Redesigning a nanobody against a Pseudomonas carrier domain

The target is a carrier domain-containing protein from Pseudomonas: MGGAVCDVERQIIEVLSVFFSGHYKIELDYRLVEDLHVDSLEVVEIVMVLNERLCIELTGEMVAKWETVRDICYWVVFCKEEG

The starting nanobody, numbered sequentially along the chain, is: QVQLVESGGGLVQAGGSLRLSCAASGRTDDIRFIGWFRQAPGKEREIVGAIDLSVGLTYYADSVRGRVTISRDYAQNTVYLQMNSLKPEDTAVYYCAALLRGSFSGGRLTENMNYWGQGTQVTVSS

Backbone model:
């Protein structure tokens, strides 16, 4: 279980690194807006990559609750466990 | 090969409404994502809204907040953009664009769309 969570976190950080190449290290506590400056279109782009890469179905209702990178990890794990 | 045809544009008074259609033909089963974009004279093309056809996730740009709705007709392979409370600044050529399943690995959607329609003019008079 711990290994699976770490792997999800690693994959999410890899996806985010594609979008934010100017950051040296992306941390789980980083806030999407305040720290990473994610705009609403980038959220759609990130969700699309995550859904395809991880074979999950993040919904708009789940995404609306995102504040930090850790929140993304939480909802991805949620989708994997519900599948 | 996918072909996209926009329709429904025209001249409308400020405060009015229009419904744009994006009819898809060809290998439409591979389409994952349909986006609506617009380009005003002298400006860069910008996204208006989009729909992920597999999960129904929709996106709308802040500039159109609360004024547009994207919907879909499975039987006719058509996606609609309903625009209400139109303003002169909504004047532009409107395009639909399609992204195929598996073709997006990151970056900007506007730079990665696989197919584009030819566009339909929307003119909002004051």
């Amino acid at each position: 279980m711990g290994g699976a969570v770490c792997d999800v976190e690693r994959q999410i950080i890899e996806v985010l690194s594609v979008f934010f190449s100017g950051h040296y290290k992306i941390e789980l506590d980083y806030r999407l807006v305040e720290d990473l400056h994610v705009d609403s279109l980038e959220v759609v782009e990130i969700v699309m990559v995550l859904n395809e890469r991880l074979c999950i179905e993040l919904t708009g209702e789940m995404v609306a609750k995102w504040e930090t990178v850790r929140d993304i990890c939480y909802w991805v794990v949620f989708c994997k466990e519900e599948g | 090969q996918v072909q996209l045809v926009e329709s429904g544009g025209g001249l409308v008074q400020a405060g009015g409404s229009l419904r744009l259609s994006c009819a898809a033909s060809g290998r439409t089963d591979d389409i994952r994502f349909i986006g609506w974009f617009r380009q005003a004279p002298g400006k860069e093309r910008e996204i208006v809204g989009a729909i992920d056809l597999s999960v129904g996730l929709t996106y709308y740009a802040d500039s159109v907040r609360g004024r547009v709705t994207i919907s879909r007709d499975y039987a006719q392979n058509t996606v609609y953009l309903q625009m209400n409370s139109l303003k002169p600044e909504d004047t532009a050529v409107y395009y639909c664009a399609a992204l195929l399943r598996g073709s997006f690995s990151g970056g900007r959607l506007t730079e990665n769309m696989n197919y584009w329609g030819q566009g339909t003019q929307v003119t909002v008079s004051s």

Every structure and effect on binding described here is a computed estimate, not a measurement.

In round one, it seems that mutating the binder's arginine 32 to glutamate and tyrosine 59 to histidine is unfavorable to predicted binding. In the starting design, Arg32 in CDR1 forms a salt bridge with the target's Glu52, and Tyr59 in CDR2 rests against its Ser40, Leu41 and Val44. The variant has no reliable pose, so neither mutation can be singled out, and the starting design remains the current lead.

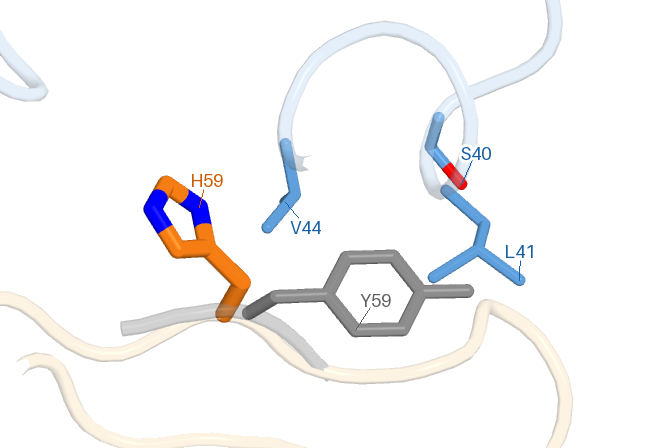
Tyrosine 59 to histidine, overlaid on the lead's pose near the target's Ser40, Leu41 and Val44, with the old side chain gray, the new one orange and target residues blue. These views use one predicted model apiece and draw its polar contacts as dashes; the discussion ignores those that don't recur across predictions.

Round two changes leucine 99 to glutamate and arginine 101 to tyrosine, both in CDR3, and the variant is predicted to engage the target less strongly than the current lead. Leu99 lies against the target's Met48, while Arg101 only grazes its Glu52. The new placement is uncertain, but a charge is plausibly a poor partner for greasy methionine.

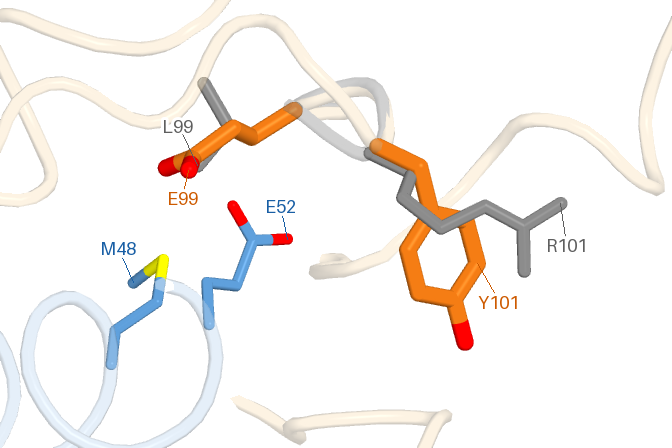
Leucine 99 to glutamate and arginine 101 to tyrosine, overlaid on the lead's pose by the target's Met48 and Glu52.

With valine 55 to histidine and arginine 101 to histidine in round three, the modelled affinity is lower. Val55 in CDR2 had touched the target's Glu57. A bulkier, more polar ring may fit badly there, though the variant's pose is too doubtful to tell.

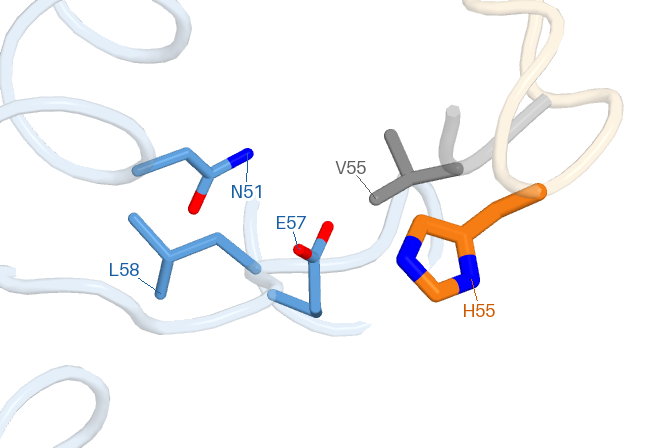
Valine 55 to histidine, with the target's Asn51, Glu57 and Leu58.

Round four combines arginine 32 to glutamate, tyrosine 59 to histidine and glycine 106 to tyrosine, and predicted affinity turns out lower. Gly106 in CDR3 hovers near the target's Val18, Phe19 and Val49. A ring could reach that hydrophobic patch, but adding one to round one's mutations still yields no dependable complex.

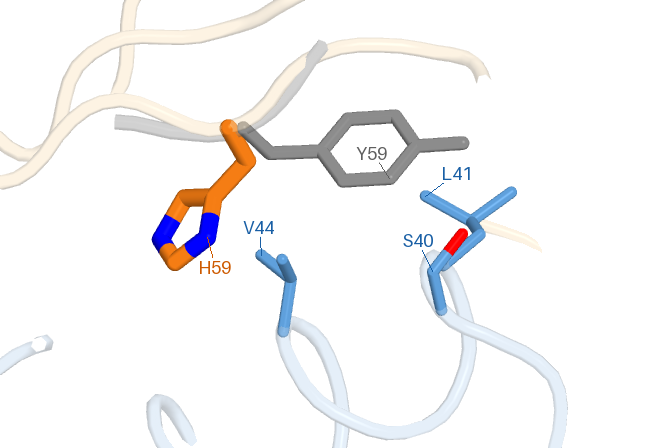
Tyrosine 59 to histidine, superimposed on the lead's pose beside the target's Ser40, Leu41 and Val44.

In round five, leucine 57 to alanine with serine 105 to arginine appears unfavorable to modelled binding. Leu57 in CDR2 covers the target's Val47, and Ser105 in CDR3 skims its Val49. Trimming one side chain and putting a charge beside a valine could both cost hydrophobic contact, although the variant cannot be placed with confidence.

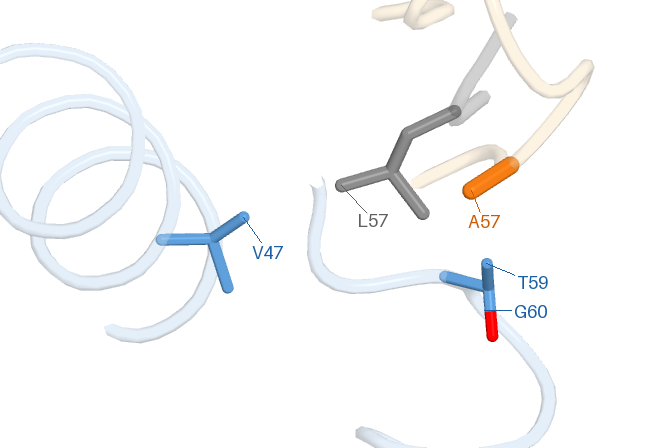
Leucine 57 to alanine, with the target's Val47, Thr59 and Gly60.

Round six's variant, valine 55 to histidine plus tyrosine 59 to phenylalanine, is expected to bind less strongly than the current lead. Phenylalanine keeps the ring that lay on the target's Ser40, Leu41 and Val44 but has no hydrogen-bonding group. The pose is unresolved, and His55, shared with round three, is an equally plausible cause.

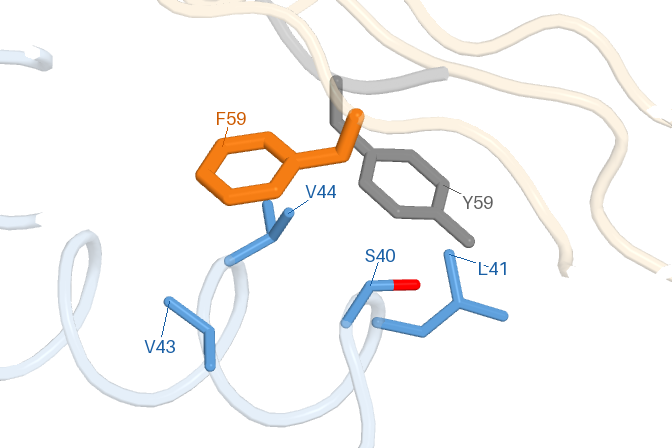
Tyrosine 59 to phenylalanine, with the target's Ser40, Leu41, Val43 and Val44.

For glycine 102 to lysine and glycine 106 to phenylalanine in round seven, computed affinity is lower. The binder's Gly102 had hydrogen bonded through its backbone to the target's Glu52. Replacing two glycines could restrict the shapes CDR3 can adopt, but no trustworthy pose shows this. The starting design is still the lead.

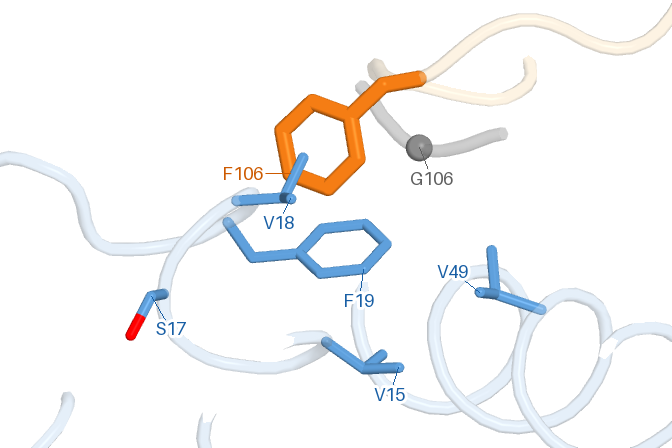
Glycine 106 to phenylalanine, overlaid on the lead's pose near the target's Val15, Val18, Phe19 and Val49.

Round eight brings phenylalanine 33 to leucine, tyrosine 59 to histidine and glycine 106 to tyrosine, and predicted affinity turns out higher. Leu33 in CDR1 keeps phenylalanine's contact with the target's Met48 but lets go of Val44. His59 also leaves Val44, while hydrogen bonding to the target's Ser40 and the backbone of Leu41. Tyr106 spreads across the target's Val15, Val18, Phe19 and Val49 and hydrogen bonds to Arg53.

Nearby, the binder's Val55 shifts from the target's Glu57 to Thr59, Leu57 reaches Val63, and Arg32 meets Met48. His59 and Tyr106 were also present in round four, so their neighbors evidently matter. This variant becomes the current lead.

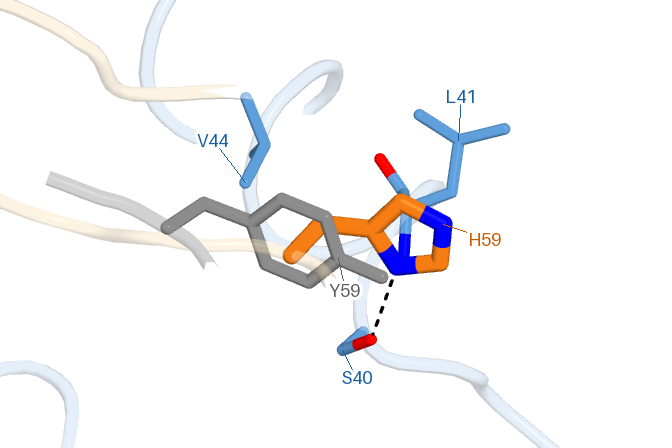
Tyrosine 59 to histidine, with the target's Ser40, Leu41 and Val44.

In round nine, leucine 33 to lysine with phenylalanine 104 to isoleucine seems highly unfavorable to predicted binding. Both original residues press on the target's Met48, and Phe104 in CDR3 also covers its Glu45 and Val49. No credible pose emerges, possibly because a charge and a smaller, branched side chain cover this helix poorly.

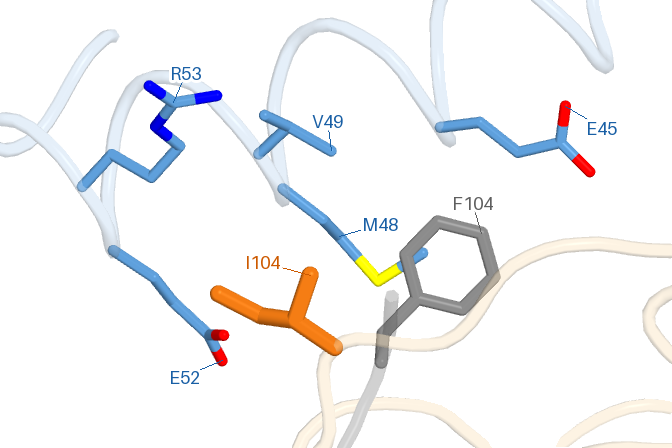
Phenylalanine 104 to isoleucine, superimposed on the lead's pose by the target's Glu45, Met48 and Val49.

Round ten changes threonine 58 to serine and tyrosine 106 to glycine, and the variant is modelled to engage the target about as strongly as the current lead. Position 58 in CDR2 only brushes the target either way. Gly106 gives up tyrosine's hydrophobic packing and its hydrogen bond to the target's Arg53 at surprisingly little cost, which the contacts don't explain. The lead keeps Thr58 and Tyr106.

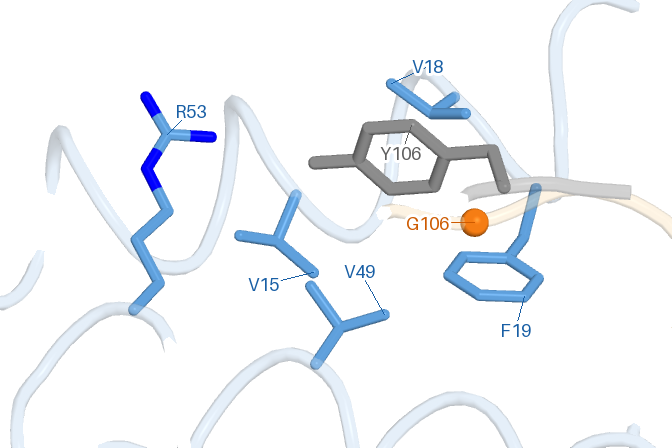
Tyrosine 106 to glycine, with the target's Val15, Val18, Phe19, Val49 and Arg53.

With arginine 32 to glutamate and leucine 99 to arginine in round eleven, expected affinity is far lower. Both old side chains touched the target's Met48, and Arg32 also paired with its Glu52. The variant's position is unclear, but as in round two, a charge has replaced a leucine next to methionine.

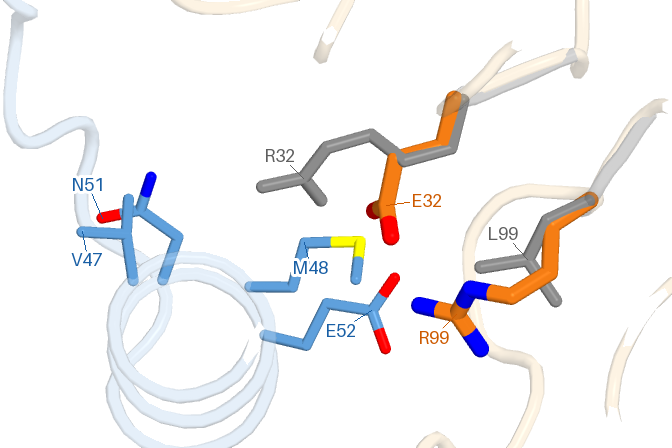
Arginine 32 to glutamate and leucine 99 to arginine, overlaid on the lead's pose near the target's Met48 and Glu52.

After round twelve's leucine 33 to methionine, leucine 57 to glutamate and arginine 101 to glutamine, computed affinity comes out lower. Met33 is a mild substitution, and Arg101 was hardly in contact. Glu57, however, puts a charge where the binder's leucine met the target's Val47 and Val63. That makes it a reasonable suspect, though there is no firm pose to check.

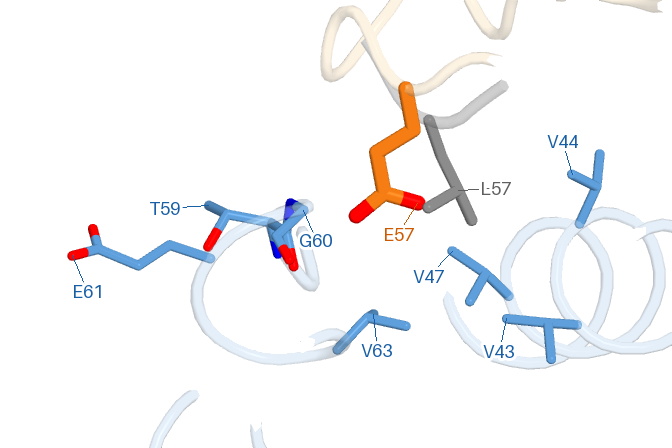
Leucine 57 to glutamate, laid onto the lead's pose among the target's Val47, Thr59, Gly60 and Val63.

In round thirteen, it seems that aspartate 52 to alanine with threonine 110 to isoleucine is highly favorable to predicted binding. The binder's Asp52 in CDR2 lay just off the target's Met48, and Ala52 lightly touches both Val44 and Met48. Removing a charge beside this hydrophobic surface may help, though Ile110 in CDR3, which makes no lasting target contact, could contribute indirectly.

The binder's Val55 gains a backbone-to-backbone hydrogen bond with the target's Gly60, Leu57 settles against that glycine, and Arg108 reaches Phe19. Meanwhile, Leu99 loses the target's Met48, and Tyr106 loses Val49 and Arg53. The variant takes over as the current lead.

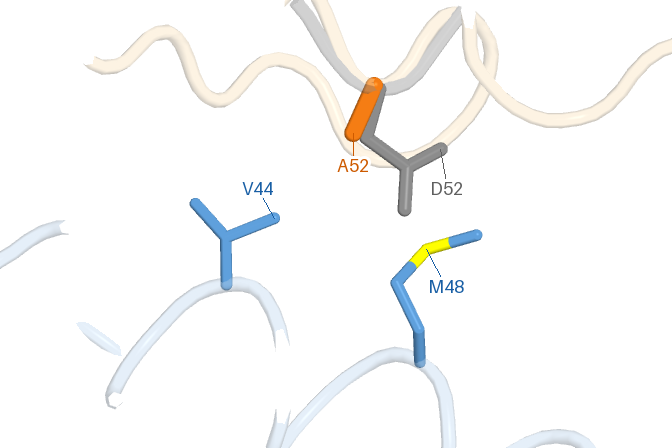
Aspartate 52 to alanine, with the target's Val44 and Met48.

Round fourteen's variant carries arginine 32 to lysine, leucine 33 to methionine and phenylalanine 104 to arginine, and is predicted to bind far less strongly than the current lead. All three original residues touched the target's Met48. The first two mutations are conservative, which points to the charge replacing Phe104's ring, but the pose is too uncertain to confirm it.

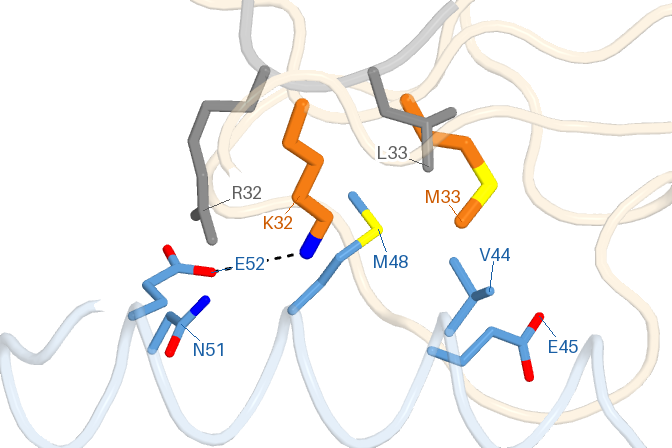
Arginine 32 to lysine and leucine 33 to methionine, with the target's Val44, Met48 and Glu52.

For arginine 32 to isoleucine and leucine 33 to aspartate in round fifteen, modelled affinity is far lower. Isoleucine cannot pair with the target's Glu52, and aspartate brings a short, charged side chain to its Met48. No convincing complex is found. Together with round nine, this suggests that charge is unwelcome at position 33.

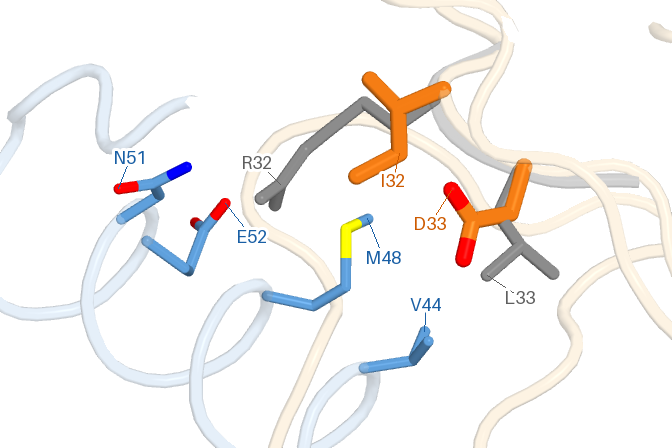
Arginine 32 to isoleucine and leucine 33 to aspartate, overlaid on the lead's pose by the target's Val44, Met48 and Glu52.

Round sixteen pairs arginine 32 to glutamate with serine 54 to glutamate, and predicted affinity turns out higher. Glu32 loses the salt bridge to the target's Glu52 but still leans on Met48. In CDR2, Ser54 had grazed the target's Glu57, whereas Glu54 has no stable contact. The binder's Leu99 regains Met48 and Tyr106 regains Val49, while Gly102's hydrogen bond to Glu52 disappears.

Better hydrophobic seating may outweigh the polar losses, though the contacts don't reveal why Glu32 works here after appearing in three weaker variants. Both mutations carry forward into the current lead.

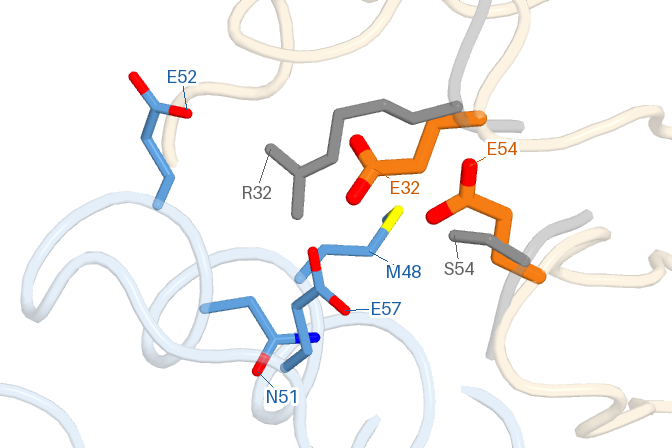
Arginine 32 to glutamate and serine 54 to glutamate, with the target's Met48, Asn51, Glu52 and Glu57.

In round seventeen, leucine 99 to asparagine with phenylalanine 104 to tyrosine appears unfavorable to computed binding. Asn99 scarcely reaches the target's Met48, and Tyr104 keeps Met48 and Val49 but loses Phe19 and Glu45. The binder's Gly102 and Tyr106 recover their hydrogen bonds, apparently not enough to offset more polar side chains on this greasy surface. The lead is unchanged.

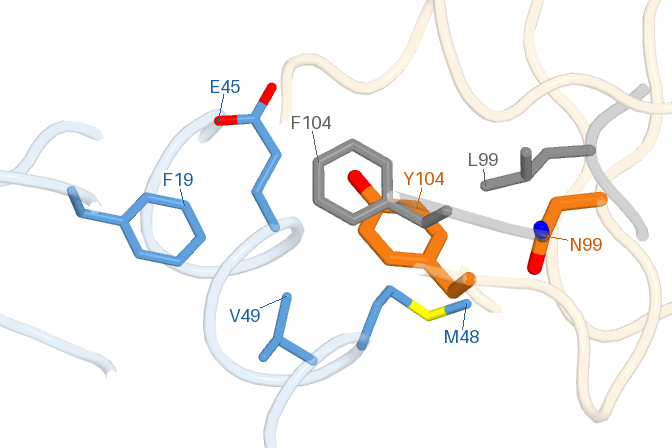
Leucine 99 to asparagine and phenylalanine 104 to tyrosine, with the target's Phe19, Glu45, Met48 and Val49.

Round eighteen changes histidine 59 to tyrosine and tyrosine 106 to glycine, and the variant is expected to engage the target less strongly than the current lead. Tyr59 still touches the target's Ser40 and Leu41 but lacks histidine's hydrogen bonds, and Gly106 leaves the Val18, Phe19 and Val49 patch. Since losing Tyr106 mattered little in round ten, His59 may be the greater loss, although that comparison involves a different lead.

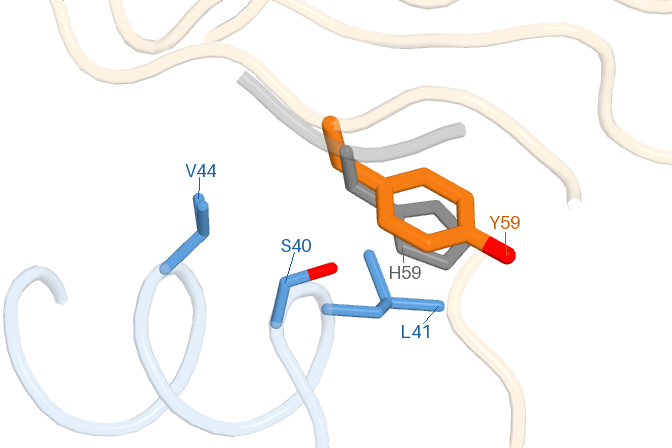
Histidine 59 to tyrosine, with the target's Ser40, Leu41 and Val44.

The best design overall is round sixteen's, with a confidently modelled interface and far better predicted binding than the start. It carries Glu32, Leu33, Ala52, Glu54, His59, Tyr106 and Ile110.

Its sequence is: QVQLVESGGGLVQAGGSLRLSCAASGRTDDIELIGWFRQAPGKEREIVGAIALEVGLTHYADSVRGRVTISRDYAQNTVYLQMNSLKPEDTAVYYCAALLRGSFSYGRLIENMNYWGQGTQVTVSS

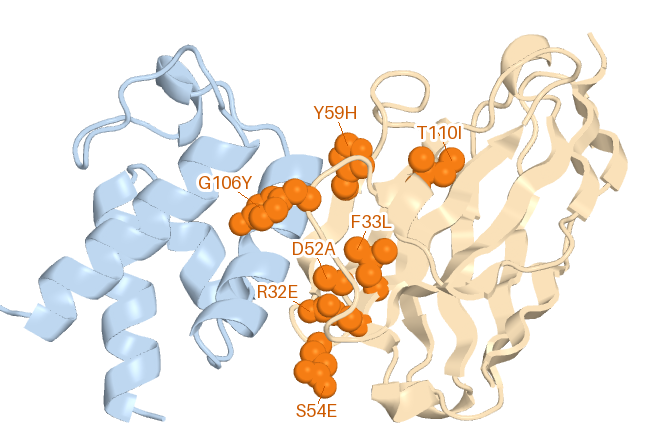
The final complex, with the target pale blue, the binder pale orange and the side chains that differ from the start as orange spheres.

The predictions favor a binder that covers the target's helical surface around Met48 with hydrophobic side chains. Leu33, Leu99 and Phe104 do that job, with Phe104 also reaching the target's Phe19, Glu45 and Val49. The binder's Val55 and Leu57 cover the target's Val47 and the stretch from Thr59 to Val63, secured by a backbone hydrogen bond to Gly60. At the target's Ser40 and Leu41, the preference is for a hydrogen-bonding histidine at binder position 59, with framework Ile47 also against Leu41. Tyr106 suits the target's Val18 and Phe19, though it may be dispensable, and a salt bridge to the target's Glu52 is not required.

The models suggest avoiding charge at binder positions 33, 57, 99 and 104, histidine at 55, and smaller or more polar replacements for Leu57, Leu99 and Phe104. They also lean toward a small, neutral side chain at binder position 52. Because every mutation came with others, these preferences are inferences about combinations, and the same residue can fare differently in a new setting.